Side-chain changes in a minibinder against a Sphingomonas NlpC/P60 protein

The site on this NlpC/P60 domain-containing protein from Sphingomonas posed a problem of mixed chemistry: acidic side chains lay among aromatic and aliphatic ones, across strands, loops and helices. A binder had to cover nonpolar surface while compensating any polar groups it deprived of water.

Target sequence: MFAPHYAVAVRRSVGRMTDVTTSAGGPVLSQLLPGEPFDVLEFTSTHAWGRSPIDGSVGLVARDALIGEYAVSHIVVVRESVVYADRSTATPLPMPLPMGARVAATVTGDWAEVDGGYAPADHLRALSDLSGDAVAAALALRDVAVVAGGRSGAGVDAAGLVFLAHGINGEAPARFVDLQAAEFGVALAGGDPLRRGDLLFFADHVAMLVDGDTAIHADGSVTVEPIAALDRFGPVLARRRPA

Starting 68-residue minibinder: MKKTLKEVRKEAIEKAKELYEEYKKKKLSETSKALFEFLMDLIMKGKLRSKYNIVAGIYKMEEILKRG

All structures were predicted, and every statement about binding was inferred from them without any measurement. Each mutant was made from and compared with the working design, the best variant up to that point.

1. Y52L/R67D was predicted to bind far more weakly. Binder Tyr52 had lain against target Leu29, Phe176 and Asp178 and hydrogen-bonded to Asp204; leucine kept only the Leu29 contact. Binder Arg67 had formed a salt bridge with target Glu42, whereas aspartate found no lasting partner. The pose also shifted, and either change could have been responsible.

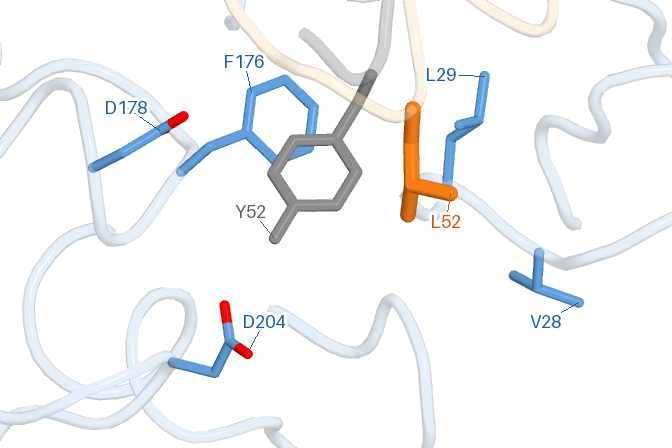
Y52L near target Leu29, Phe176, Asp178 and Asp204, with the old side chain gray, the new one orange and target residues blue. The close-ups each come from a single predicted structure, whose polar contacts are dashed; the description keeps to bonds found in a majority of the models.

2. F38L was expected to help, and entered the working design. Binder Phe38 had rested on target Phe2, Ala3 and Ala7. Leucine met target Leu41 instead, while binder Asn53 gained contact with target Ser57. A different nonpolar fit may have suited this background.

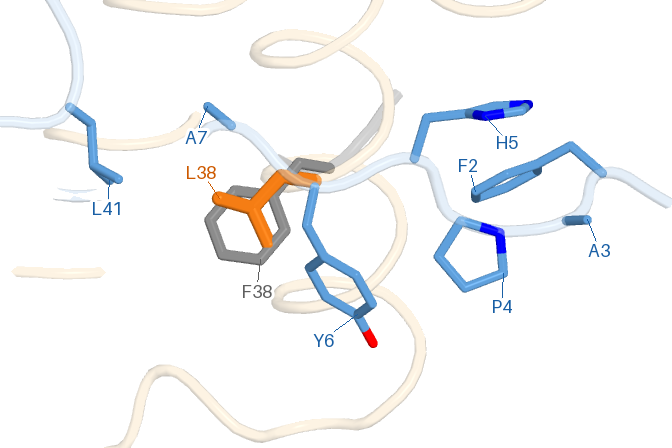
F38L with target Phe2, Ala3, Ala7 and Leu41.

3. Y59A gave tighter predicted binding and was carried forward. Binder Tyr59 had covered target Thr22 and Ser23, whereas alanine only grazed Thr22. The ring may have fitted poorly against these small polar residues, although the contacts alone did not explain the gain.

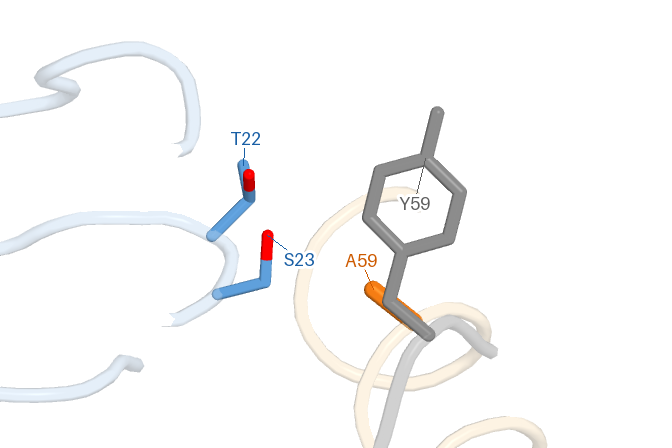
Y59A beside target Thr22 and Ser23.

4. S50V was expected to hurt severely. Binder Ser50 had hydrogen-bonded to target Asp178 while nestling against Phe176 and Leu179. Valine touched Asp178 and made a backbone hydrogen bond to it, but left those nonpolar neighbours. The pose shifted, pairing binder Arg9 with target Asp178 and separating binder Met1, Leu35 and Arg49 from target Asp204, Leu41 and Leu179, respectively. This binder loop probably needed serine's small size or its hydroxyl.

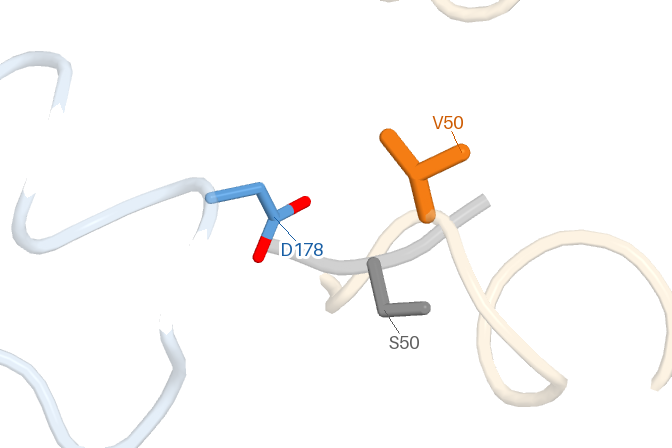
S50V near target Asp178, with the old binder laid onto the new pose.

5. With L35R, predicted binding became much weaker. Leu35, on the binder's second helix, had contacted target Leu41, Glu42 and Trp49. Arginine formed a salt bridge with Glu42 and a hydrogen bond to the Leu41 backbone, but gave up the packing against Leu41 and Trp49. The polar bonds apparently could not repay that loss.

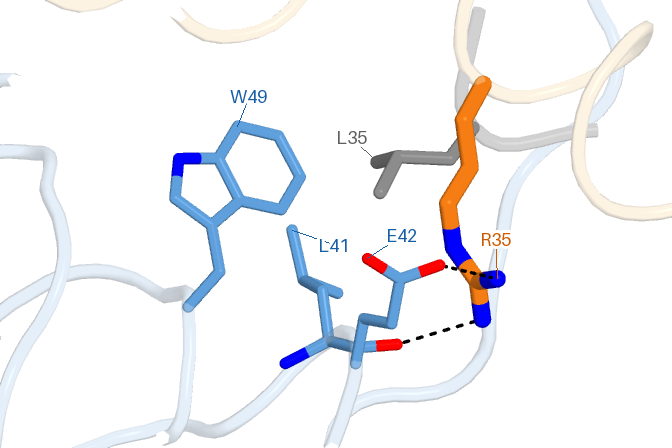
L35R among target Leu41, Glu42 and Trp49.

6. L5T/T31E was predicted to bind more tightly and became the working design. Binder Leu5 had only brushed target Asp178, to which threonine now hydrogen-bonded. At binder position 31, a faint contact with target Glu42 became a close approach of like charges. Binder Ala34 also met target Tyr6, while binder Lys51 and Tyr52 lost their packing against Asp178. The new hydrogen bond was a plausible benefit, but neither change was tested alone.

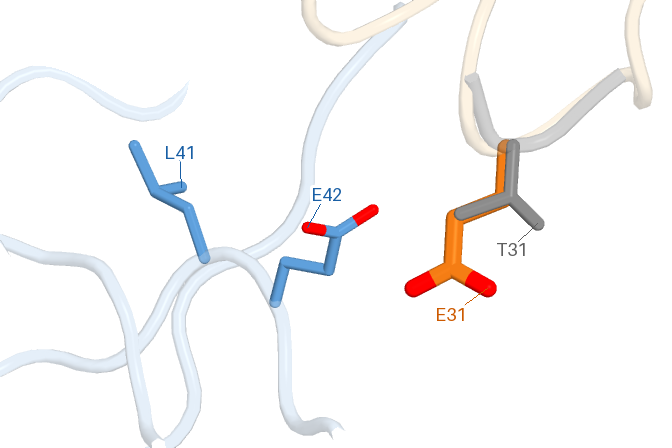
T31E beside target Leu41 and Glu42.

7. T5F/N53F was expected to hurt greatly. Phenylalanine at binder position 5 forfeited the hydrogen bond to target Asp178. Binder Asn53 had hydrogen-bonded to the backbone of target Gly56 and Val58; its replacement lay against these residues, Ser57 and Phe176 without such bonds, and binder Ser50 lost contact with Phe176. Covering backbone groups without satisfying them may have been costly, though the effects of the two changes could not be separated.

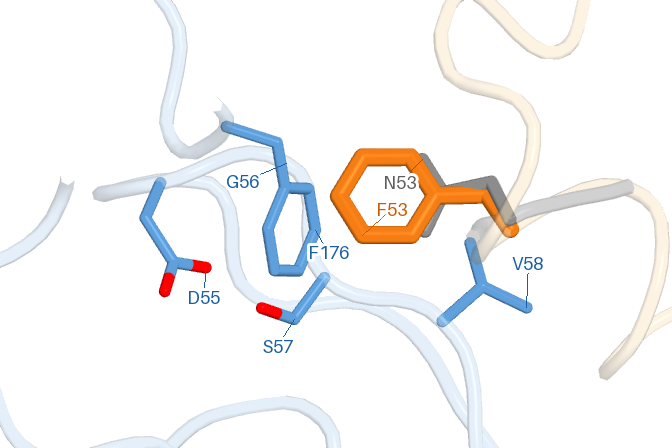
N53F with target Gly56, Ser57, Val58 and Phe176.

8. K2L left predicted binding about the same and was not kept. Lysine and leucine at binder position 2 both merely skimmed target Asp204, suggesting that the charge contributed little.

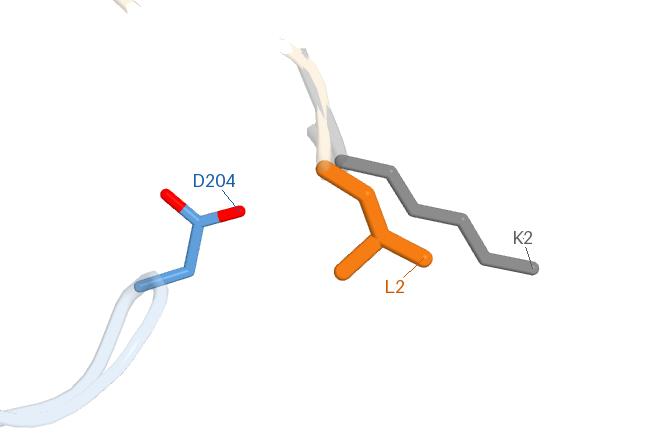
K2L near target Asp204.

9. L38F/M44K was expected neither to help nor to hurt, and was set aside. Binder Leu38, by now against target Pro4 and Ala7, gave way to a ring against Leu41, and binder Leu35 lost target Trp49. Binder position 44 had no stable partner with either residue. Leucine's earlier advantage may thus have depended on context, or been masked by the second change.

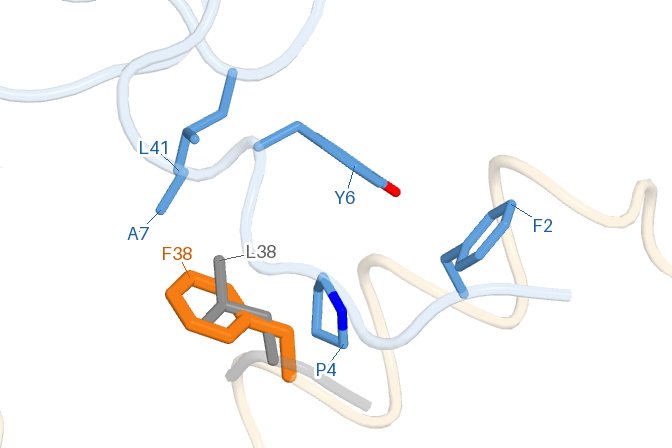
L38F with target Pro4, Ala7 and Leu41.

10. K2R made no appreciable difference to predicted binding. Like lysine, arginine scarcely reached target Asp204. Binder Ala34 and Leu38 lost target Tyr6 and Pro4, respectively, without evident cost, and the working design stood.

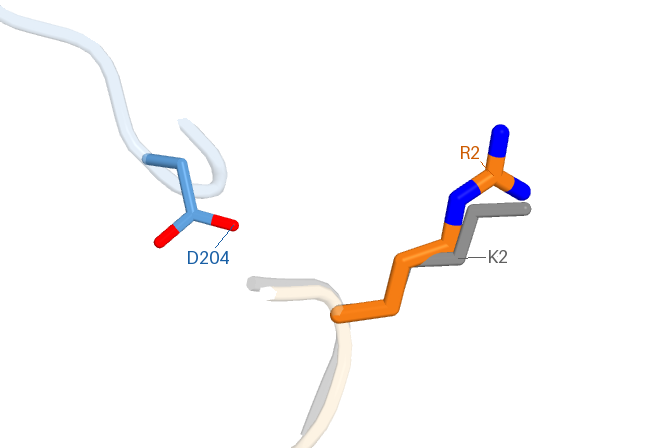
K2R near target Asp204.

11. E37G was predicted to be neutral and was not adopted. Neither residue engaged the target consistently, and glycine's tendency to destabilize helices brought no visible penalty in the binder's second helix.

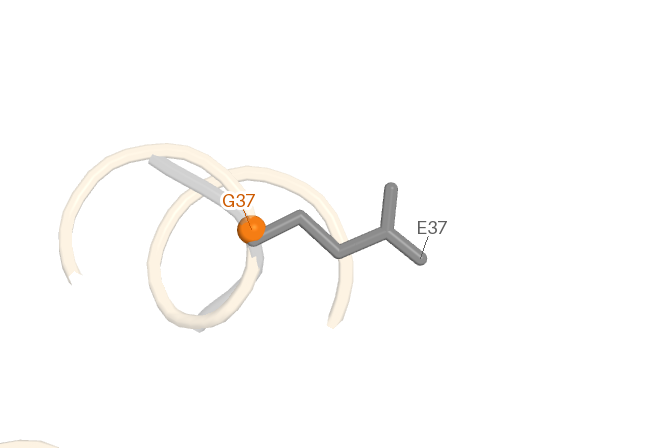
E37G, with no target residue close enough to be drawn.

12. L35K was predicted to bind more weakly. Like arginine, lysine exchanged packing against target Leu41 and Trp49 for a bond to the Leu41 backbone and a salt bridge with Glu42; binder Leu38 also lost target Pro4. The two mutants together suggested that nonpolar contact mattered more here than complementary charge.

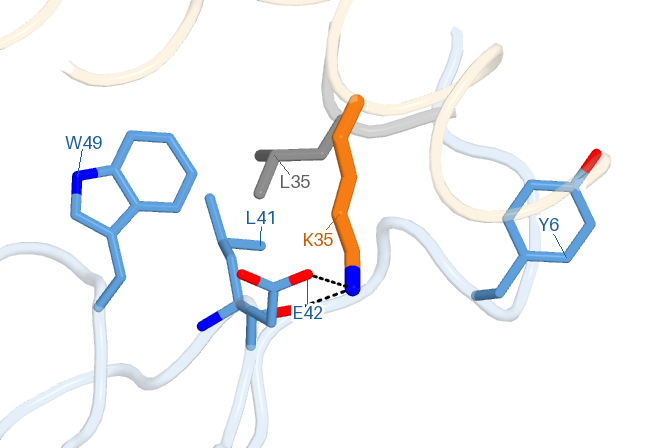
L35K among target Tyr6, Leu41, Glu42 and Trp49.

13. For E31D, expected binding was essentially unchanged, so binder Glu31 stayed. The shorter acid no longer approached target Glu42, and binder Leu38 lost target Pro4. Any repulsion at this position therefore seemed minor.

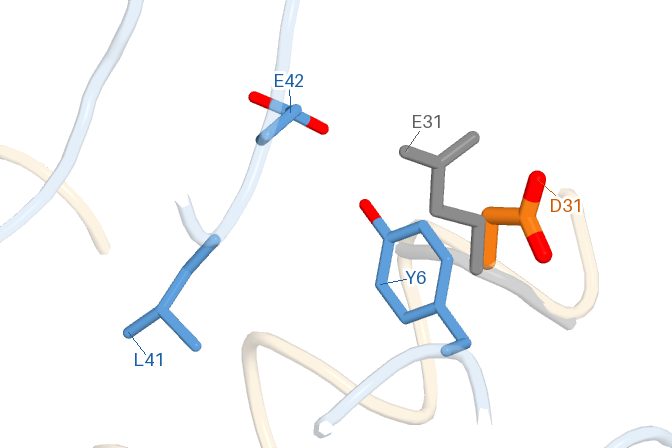
E31D near target Tyr6, Leu41 and Glu42.

14. L42Y was predicted to bind about as well as the working design, which was retained. Neither side chain held a contact with the target, and the separation of binder Ala34 from target Tyr6 again appeared harmless.

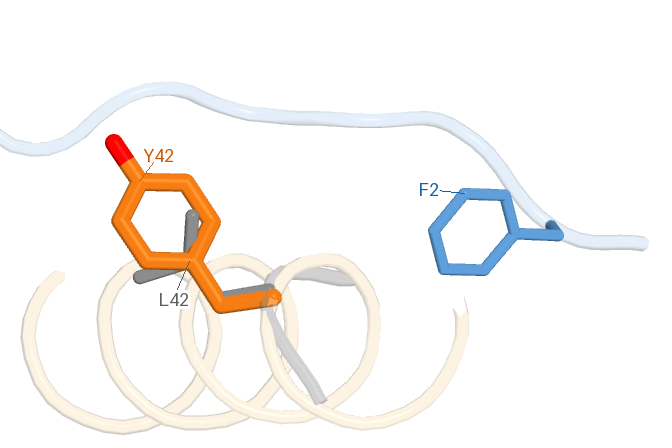
L42Y near target Phe2.

15. K2Y/V55S had little effect on predicted affinity and was not carried forward. Unlike lysine, binder Tyr2 settled against target Ala203, Asp204 and Leu237, while binder position 55 remained at the fringe of target Thr22. Binder Thr5 gained packing against target Asp178, but binder Met1 lost its bond to Asp204. These gains and losses may have cancelled, or all been small.

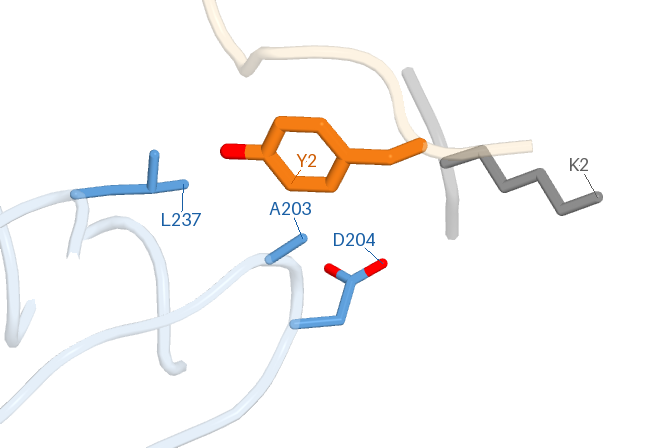
K2Y with target Ala203, Asp204 and Leu237.

16. E37L was expected to leave binding much as it was, and glutamate was kept. Leucine likewise found no lasting target partner, while binder Leu38 lost target Pro4. Position 37 appeared to tolerate very different residues because it lay outside the interface.

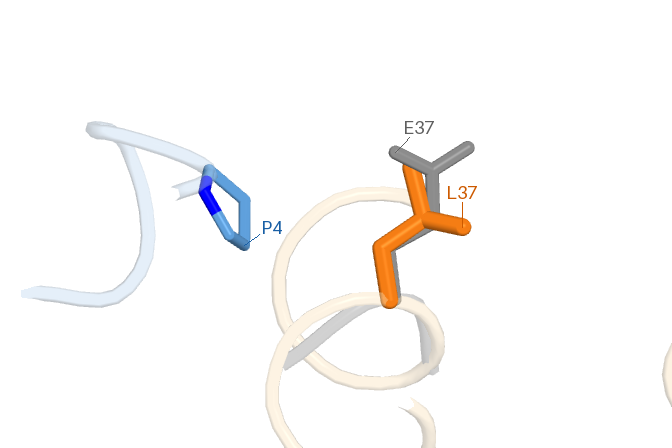
E37L near target Pro4.

17. M1V roughly matched the working design in predicted binding and did not replace it. The backbone hydrogen bond from binder Met1 to target Asp204 disappeared, and binder Lys2 came against that residue instead. The terminal bond seemed dispensable.

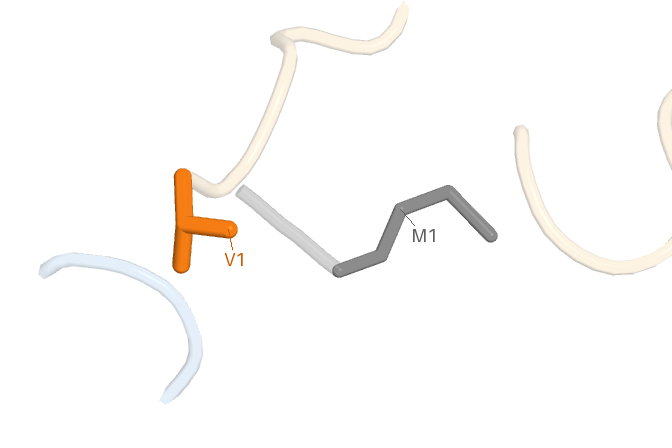
M1V, with the old binder laid onto the new pose and no target residue close enough to be drawn.

18. K60R brought no clear change in expected binding and was not retained. Arginine preserved the lysine's salt bridge with target Glu42 and its contact with Trp49, so either long cationic side chain seemed adequate. Binder Glu63 no longer lay near the like charge of Glu42, without apparent benefit.

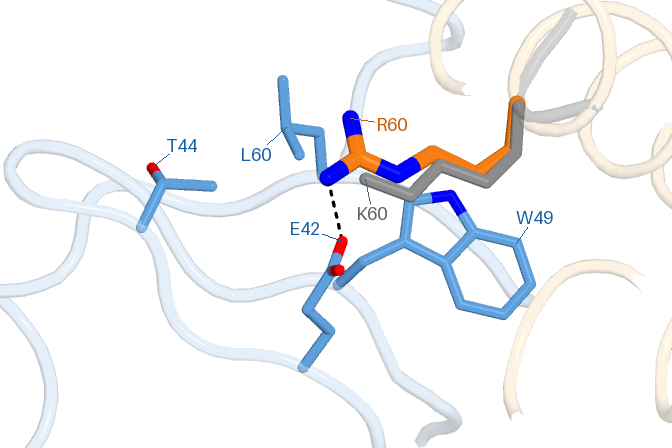
K60R with target Glu42, Thr44, Trp49 and Leu60.

The best design overall carried L5T/T31E/F38L/Y59A. It was predicted to bind far more tightly than the start, through a confidently modelled interface.

Final sequence: MKKTTKEVRKEAIEKAKELYEEYKKKKLSEESKALFELLMDLIMKGKLRSKYNIVAGIAKMEEILKRG

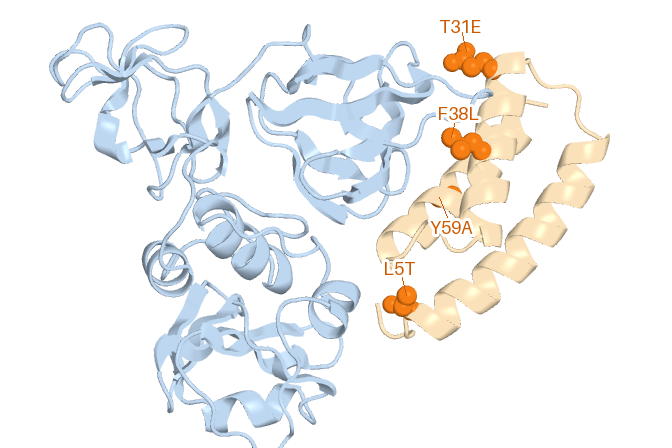
The whole final complex, with the target pale blue, the binder pale orange and side chains differing from the start as orange spheres.

The predictions favored closely matched polar groups where the binder's loop entered its third helix. Small Ser50 bonded to target Asp178, aromatic Tyr52 covered target Leu29 and Phe176 while bonding to Asp204, and the amide of Asn53 met the target backbone. Binder Thr5, Arg49 and Lys51 supplied further partners for target Asp178, Glu183 and Asp204. Of these positions, only 50 was tested alone, and 49 and 51 were never varied.

Around target Leu41, Glu42 and Trp49, the predictions favored a nonpolar leucine at binder position 35, with positive charge supplied by lysine or arginine at 60 and possibly by Arg67. They also preferred alanine to tyrosine at 59 and, less consistently, leucine to phenylalanine at 38, while the changes at 1, 2, 37 and 42 mattered little. They argued against a cation at 35, even one that formed a salt bridge, and against replacing the hydrogen-bonding side chains at 50 and probably 52 and 53 with purely hydrophobic ones.